Mutating a nanobody against YhbY

A methionine lies among acidic residues on a helix of YhbY, a ribosome assembly RNA-binding protein from Bacilli. That helix, an adjoining loop and a second helix form the target site for this nanobody. Every structure and outcome here comes from computer prediction, and no binding has been measured.

Target sequence: MLINKQKKAIKKAAHHEKAILQIGKNGLKDELMEQIDQALEKRELVKISVLQNAGIETDQALEAIDQTLAPQFVYSIGHTIVLYRTSSEEKNQKLSKEIRALKNKGV

Starting nanobody: EVQLVESGGGLVQAGGSLRLFCAASGFTFSISIMAWLRQAPGKRREWVATILGNGRAIYADSVKDRFTISRDNAKNTVSLQMNSLKPEDTAIYFCARKTLYTLDTSVESFDYWGQGTQVTVSS

This is the structural model for those sequences.
Amino acid sequence: MLINKQKKAIKKAAHHEKAILQIGKNGLKDELMEQIDQALEKRELVKISVLQNAGIETDQALEAIDQTLAPQFVYSIGHTIVLYRTSSEEKNQKLSKEIRALKNKGV
Amino acid sequence: EVQLVESGGGLVQAGGSLRLFCAASGFTFSISIMAWLRQAPGKRREWVATILGNGRAIYADSVKDRFTISRDNAKNTVSLQMNSLKPEDTAIYFCARKTLYTLDTSVESFDYWGQGTQVTVSS
Repeated sequence: MLINKQKKAIKKAAHHEKAILQIGKNGLKDELMEQIDQALEKRELVKISVLQNAGIETDQALEAIDQTLAPQFVYSIGHTIVLYRTSSEEKNQKLSKEIRALKNKGV
Repeated sequence: EVQLVESGGGLVQAGGSLRLFCAASGFTFSISIMAWLRQAPGKRREWVATILGNGRAIYADSVKDRFTISRDNAKNTVSLQMNSLKPEDTAIYFCARKTLYTLDTSVESFDYWGQGTQVTVSS
């Protein structure tokens, strides 16, 4: 479970990232969901834009992704969804290594 | 190729239990939205239960608290535990998959289907 210091660090890291995936006119289909999952495994932090023609609201898309991919931390700002999940591949664990290092004893 | 193969149907007395299984192949099962639907004789196909990739389940009111949908992502299977069965539960039960991530439970929202397994509940 992430502590508040770790969540703050993830939000700070996300400010420097661009959205690399978009939910557009085809909606949130399984091919796109798989792309999101693969991007999370590679990058650990992913931004997704929800376009006006997506046929799904940002909060609905956030809920679907959360319920499908089980990110460790998810939030939205406007029409952008931010996802964080530790990669199962140690070679990809760059951000999560930094985030784990923030965890100390107790409060 | 997407394949969904149901099993476990049969004849059971009212108040009894059955467990249905659906073997899935040809797609990334662990992120999929899977469901059970049923069609009673002379009736339209109706939604029974949906299970999301994380294991969250949603049920039709008519089966809530009696049926349990579950998944095993290691074996690519979906199951439906049916308890306290009633004659009105008599139907062909279908395993189904949707590719669009919405909460829509209409029959039209499901893209892939198995061939079905018959469940008959005698009074």

Residues are numbered sequentially along each chain, without an antibody numbering scheme. Each mutant is built from and compared with the working design, the best binder so far.

The first mutant is I31F+T99E. In CDR1, I31 rests against target M33, E34 and T68; in CDR3, T99 shares a backbone hydrogen bond with target D30. In silico, the pair should lower affinity. No reliable pose emerges, and neither mutation can be blamed separately.

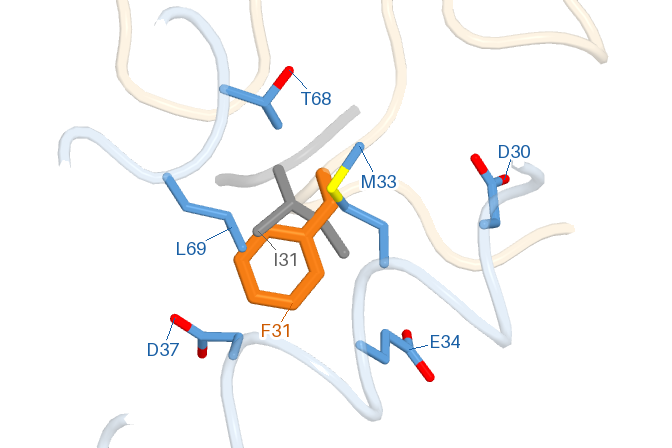
I31F near target M33, E34 and T68, with the old side chain gray, the new one orange and target residues blue. Throughout, dashed lines are the polar contacts of just the one model drawn; some don't hold up in repeat predictions, and the text doesn't count them.

T99E alone changes the residue paired with target D30. Following this mutation, the complex is predicted to be less stable. Its geometry is uncertain, but a long, charged side chain may disturb the close backbone pairing.

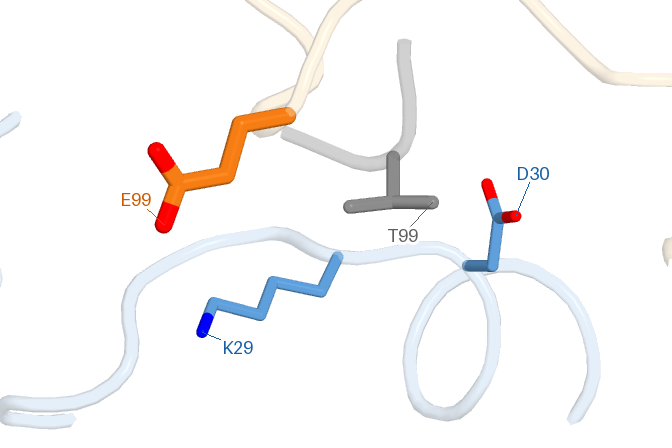
T99E beside target K29 and D30.

N54P+T99R alters that position again, along with N54 in CDR2, which hydrogen-bonds to the backbone of target Q67. With the binder so modified, predicted affinity falls. No dependable pose remains. Proline's missing backbone NH or arginine's bulk could be responsible.

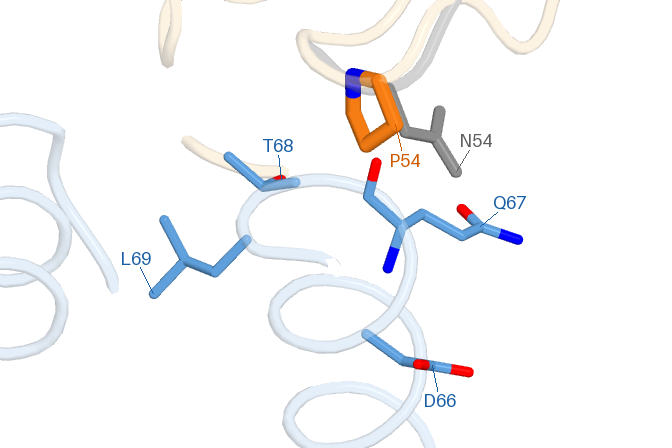
N54P, overlaid on the earlier pose, near target Q67 and T68.

L52D replaces a CDR2 leucine lying against target Q67. In silico, it should lower affinity. The binder cannot be placed with confidence; perhaps a short, charged side chain substitutes poorly for that packing.

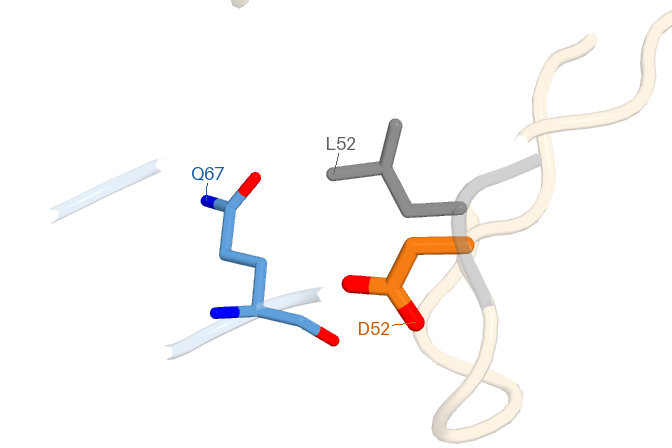
L52D beside target Q67.

R56E reverses a CDR2 charge that forms a salt bridge with target E63 and a hydrogen bond with Q67. Afterward, the modelled complex is less stable. The pose is unresolved, though repulsion from target E63 is a plausible cause.

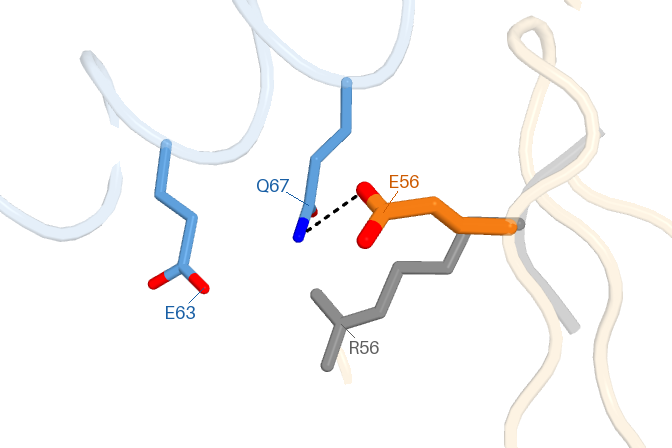
R56E with target E63 and Q67.

L103F changes a CDR3 leucine that has no steady target contact. Through this mutation, predicted affinity rises, and the mutant becomes the working design. F103 lies against target E63, while binder R56 loses its hydrogen bond to Q67. The larger ring probably reaches surface that leucine cannot.

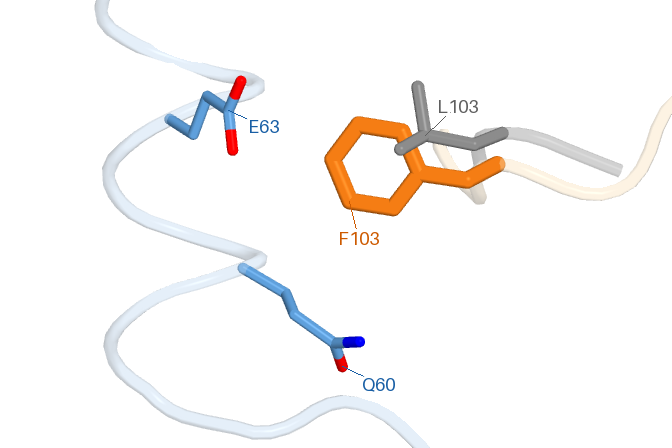
L103F with target Q60 and E63.

I31F+G53A changes the isoleucine on target M33, E34 and T68, plus a CDR2 glycine that grazes Q67 and T68. In silico, the pair should raise affinity, and both mutations are kept. F31 meets target E34, D37, T68 and L69, and A53 settles on T68. Added nonpolar packing from either or both may outweigh the loss of binder N54's hydrogen bonds and R56's contact with Q67.

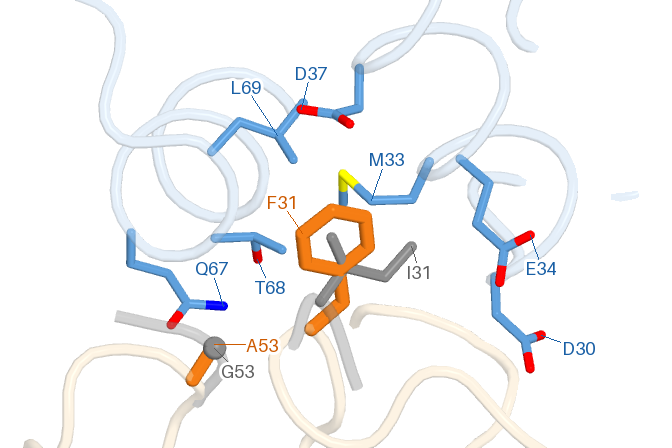
I31F+G53A among target E34, D37, T68 and L69.

F31L+Y101W alters that new ring and CDR3's Y101, which pairs with the backbone of target L28 and also touches K29, D30, M33 and T68. Following these mutations, the predicted complex is far less stable. It has no clear pose. Tryptophan may be too bulky, though its effect is not isolated.

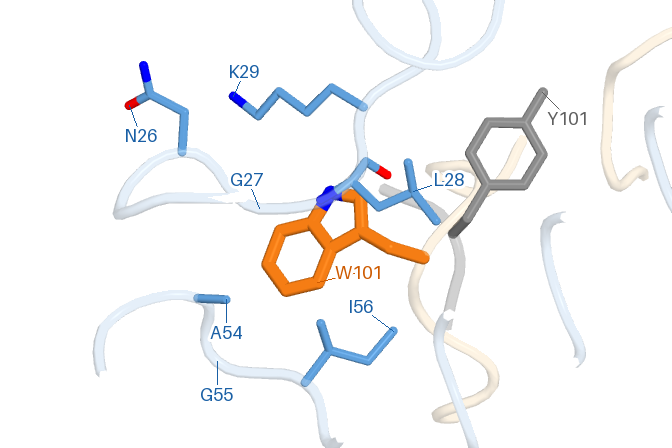
Y101W, overlaid on the earlier pose, near target L28, K29 and I56.

T28D replaces a CDR1 threonine that hydrogen-bonds to target E34. With this modification, computed affinity falls sharply. No trustworthy pose results, likely because a hydrogen-bond donor gives way to a negative charge facing another.

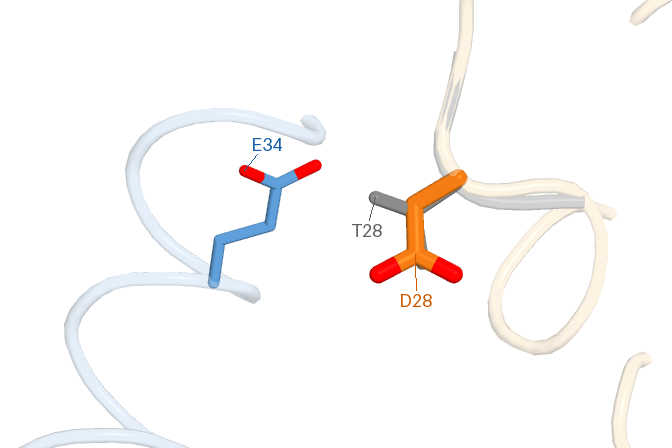
T28D, overlaid on the earlier pose, beside target E34.

L100R changes a CDR3 leucine resting on target loop residues G27 and L28. In silico, it should greatly lower affinity. The new contacts are uncertain, but arginine may bring positive charge too near target K29.

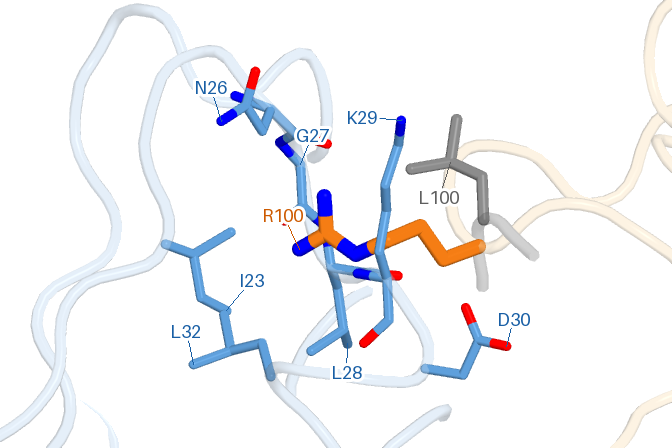
L100R, overlaid on the earlier pose, near target G27, L28 and K29.

N54I+R56Y replaces the asparagine touching target Q67 and the arginine bridging to E63. Following the pair, the complex is expected to be far less stable. Without a settled pose, contacts cannot explain which change matters.

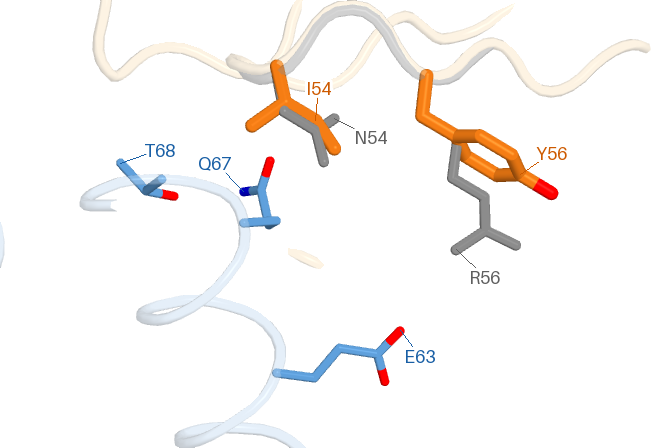
N54I+R56Y, overlaid on the earlier pose, near target E63 and Q67.

R97H+Y101W changes CDR3's salt bridge partner for target D30 and the tyrosine paired with target L28. So modified, the binder's predicted affinity falls steeply. Its placement is unreliable. Mostly neutral histidine would replace arginine's charge poorly, and tryptophan is again suspect.

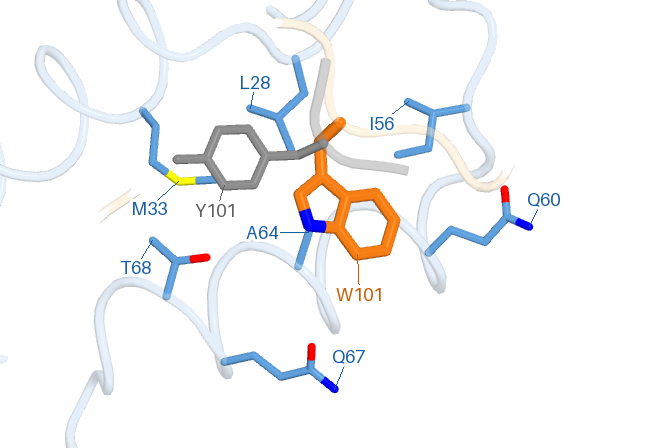
Y101W among target L28, M33, A64 and T68.

F31L+L100F alters the ring spanning the target helices and the leucine on target G27 and L28. In silico, it should leave affinity about the same, so the working design stays. L31 keeps the ring's partners, F100 touches target K29, and binder R56 loses its salt bridge. Leucine seems tolerable at 31, which points toward tryptophan as the problem in F31L+Y101W.

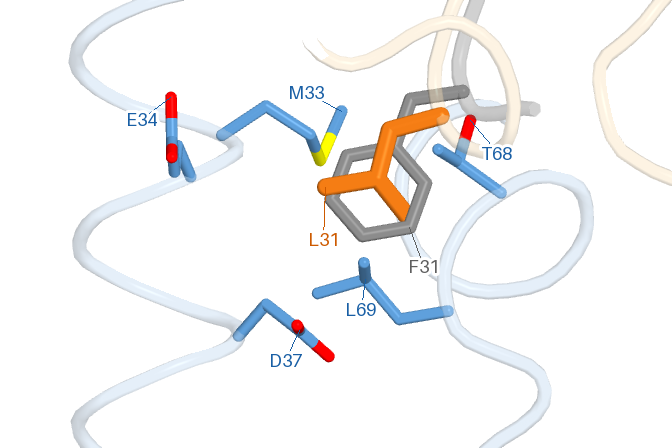
F31L among target E34, D37, T68 and L69.

F31I+Y101H restores isoleucine between the target helices and replaces the tyrosine on target L28 and M33. After these mutations, the modelled complex is far less stable. No convincing pose appears; both side chains offer less nonpolar surface, which may weaken packing.

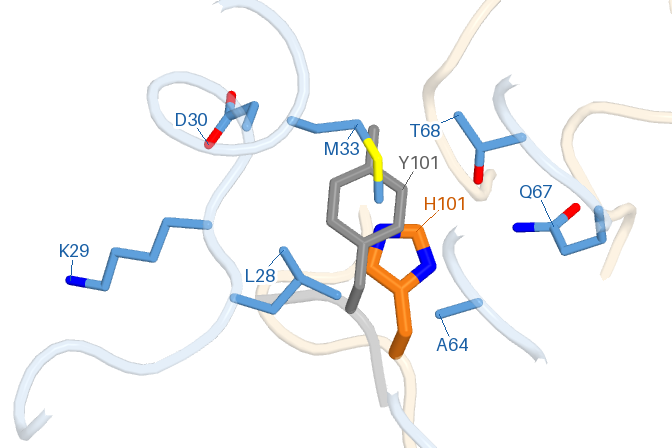
Y101H, overlaid on the earlier pose, near target L28, D30 and M33.

T28Y+A53Y enlarges the threonine bonded to target E34 and the alanine against T68. Through these changes, predicted affinity falls sharply. The arrangement is undetermined, but either position may lack room for a ring.

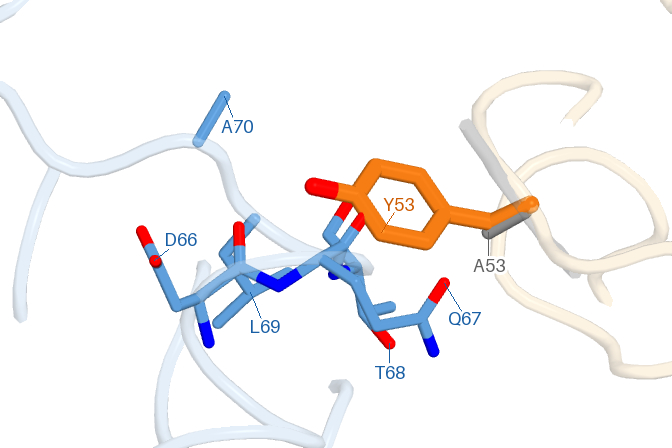
A53Y, overlaid on the earlier pose, near target Q67, T68 and L69.

L52Y+L100Q replaces one leucine that now only brushes target Q67 and another on G27 and L28. In silico, the pair should raise affinity, and it joins the working design. Y52 lies against target Q67, while Q100 hydrogen-bonds to the backbone of target N26 and L28 and touches K29. Binder F31 gains target M33, F103 gains Q67, and Y101 adds a hydrogen bond to D30. Binder R56 loses its salt bridge and T99 its hold on D30. An amide plausibly suits the loop's exposed backbone, and tyrosine reaches farther, but their contributions cannot be separated.

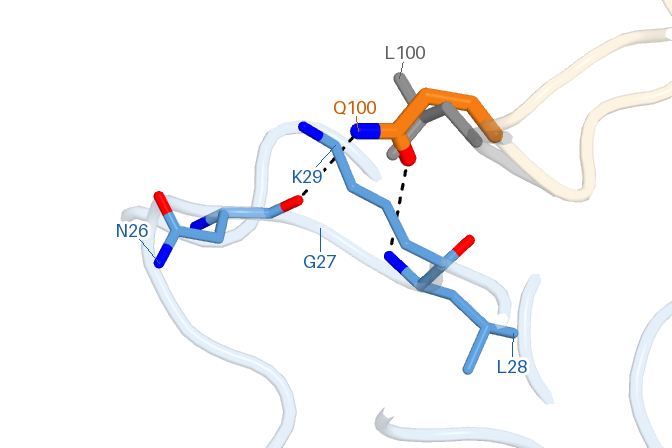
L100Q beside target N26, G27, L28 and K29.

T28S+Y101V shrinks the threonine bonded to target E34 and the tyrosine on target L28, K29, D30 and M33. Following the pair, the predicted complex is less stable. S28 keeps its bond, and V101 keeps the backbone pairing but lacks the hydrogen bond to D30. New contacts form around target D30 and G27, while binder F31, Y52 and A53 lose contacts with Q67 or T68. The smaller residues may let the binder tilt away from that helix.

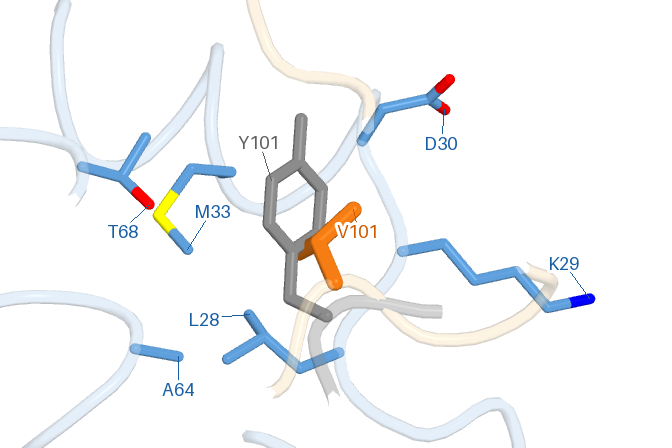
Y101V among target L28, D30, M33 and T68.

Y101F removes the hydroxyl from the tyrosine that hydrogen-bonds to target D30. With this modification, predicted affinity holds roughly steady, and the working design keeps tyrosine. F101 loses that bond but retains the packing and backbone pairing, suggesting that the ring matters more than the hydroxyl.

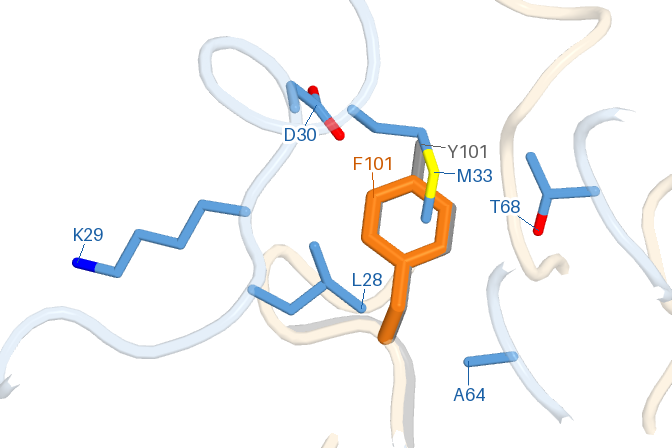
Y101F among target L28, K29, D30 and M33.

The best design carries I31F+L52Y+G53A+L100Q+L103F. It is predicted to bind far better than the starting nanobody, with moderate confidence in the modelled interface.

Final nanobody: EVQLVESGGGLVQAGGSLRLFCAASGFTFSFSIMAWLRQAPGKRREWVATIYANGRAIYADSVKDRFTISRDNAKNTVSLQMNSLKPEDTAIYFCARKTQYTFDTSVESFDYWGQGTQVTVSS

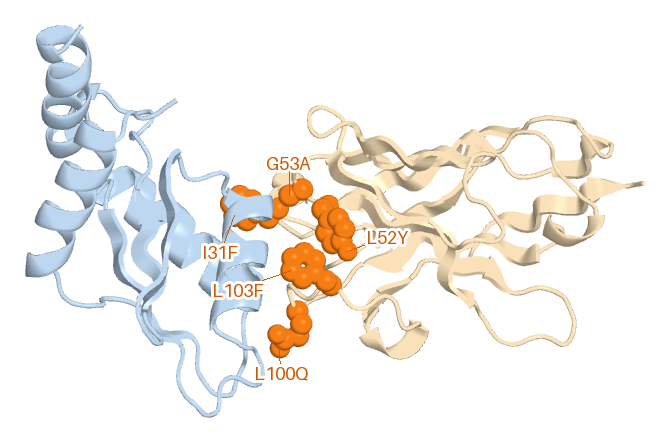
The final complex, with the target pale blue, the binder pale orange and side chains that differ from the start as orange spheres.

The predictions favor a binder that covers both target helices while holding the adjoining loop. Across the helices, they favor phenylalanine or possibly leucine at binder position 31, a small alanine at 53, and aromatic rings at 52 and 103 near target Q67. Among the retained mutations, only L103F shows its benefit alone. At the loop, they favor glutamine at 100 for backbone hydrogen bonds and tyrosine or phenylalanine at 101. Binder T28's hydroxyl and R97's positive charge complement target E34 and D30.

The predictions disfavor acidic residues at binder positions 28, 52, 56 and 99, which face an already acidic site, and arginine at 100. On weaker evidence from paired mutations, they also discourage tryptophan, histidine or valine at 101 and large rings at 28 or 53.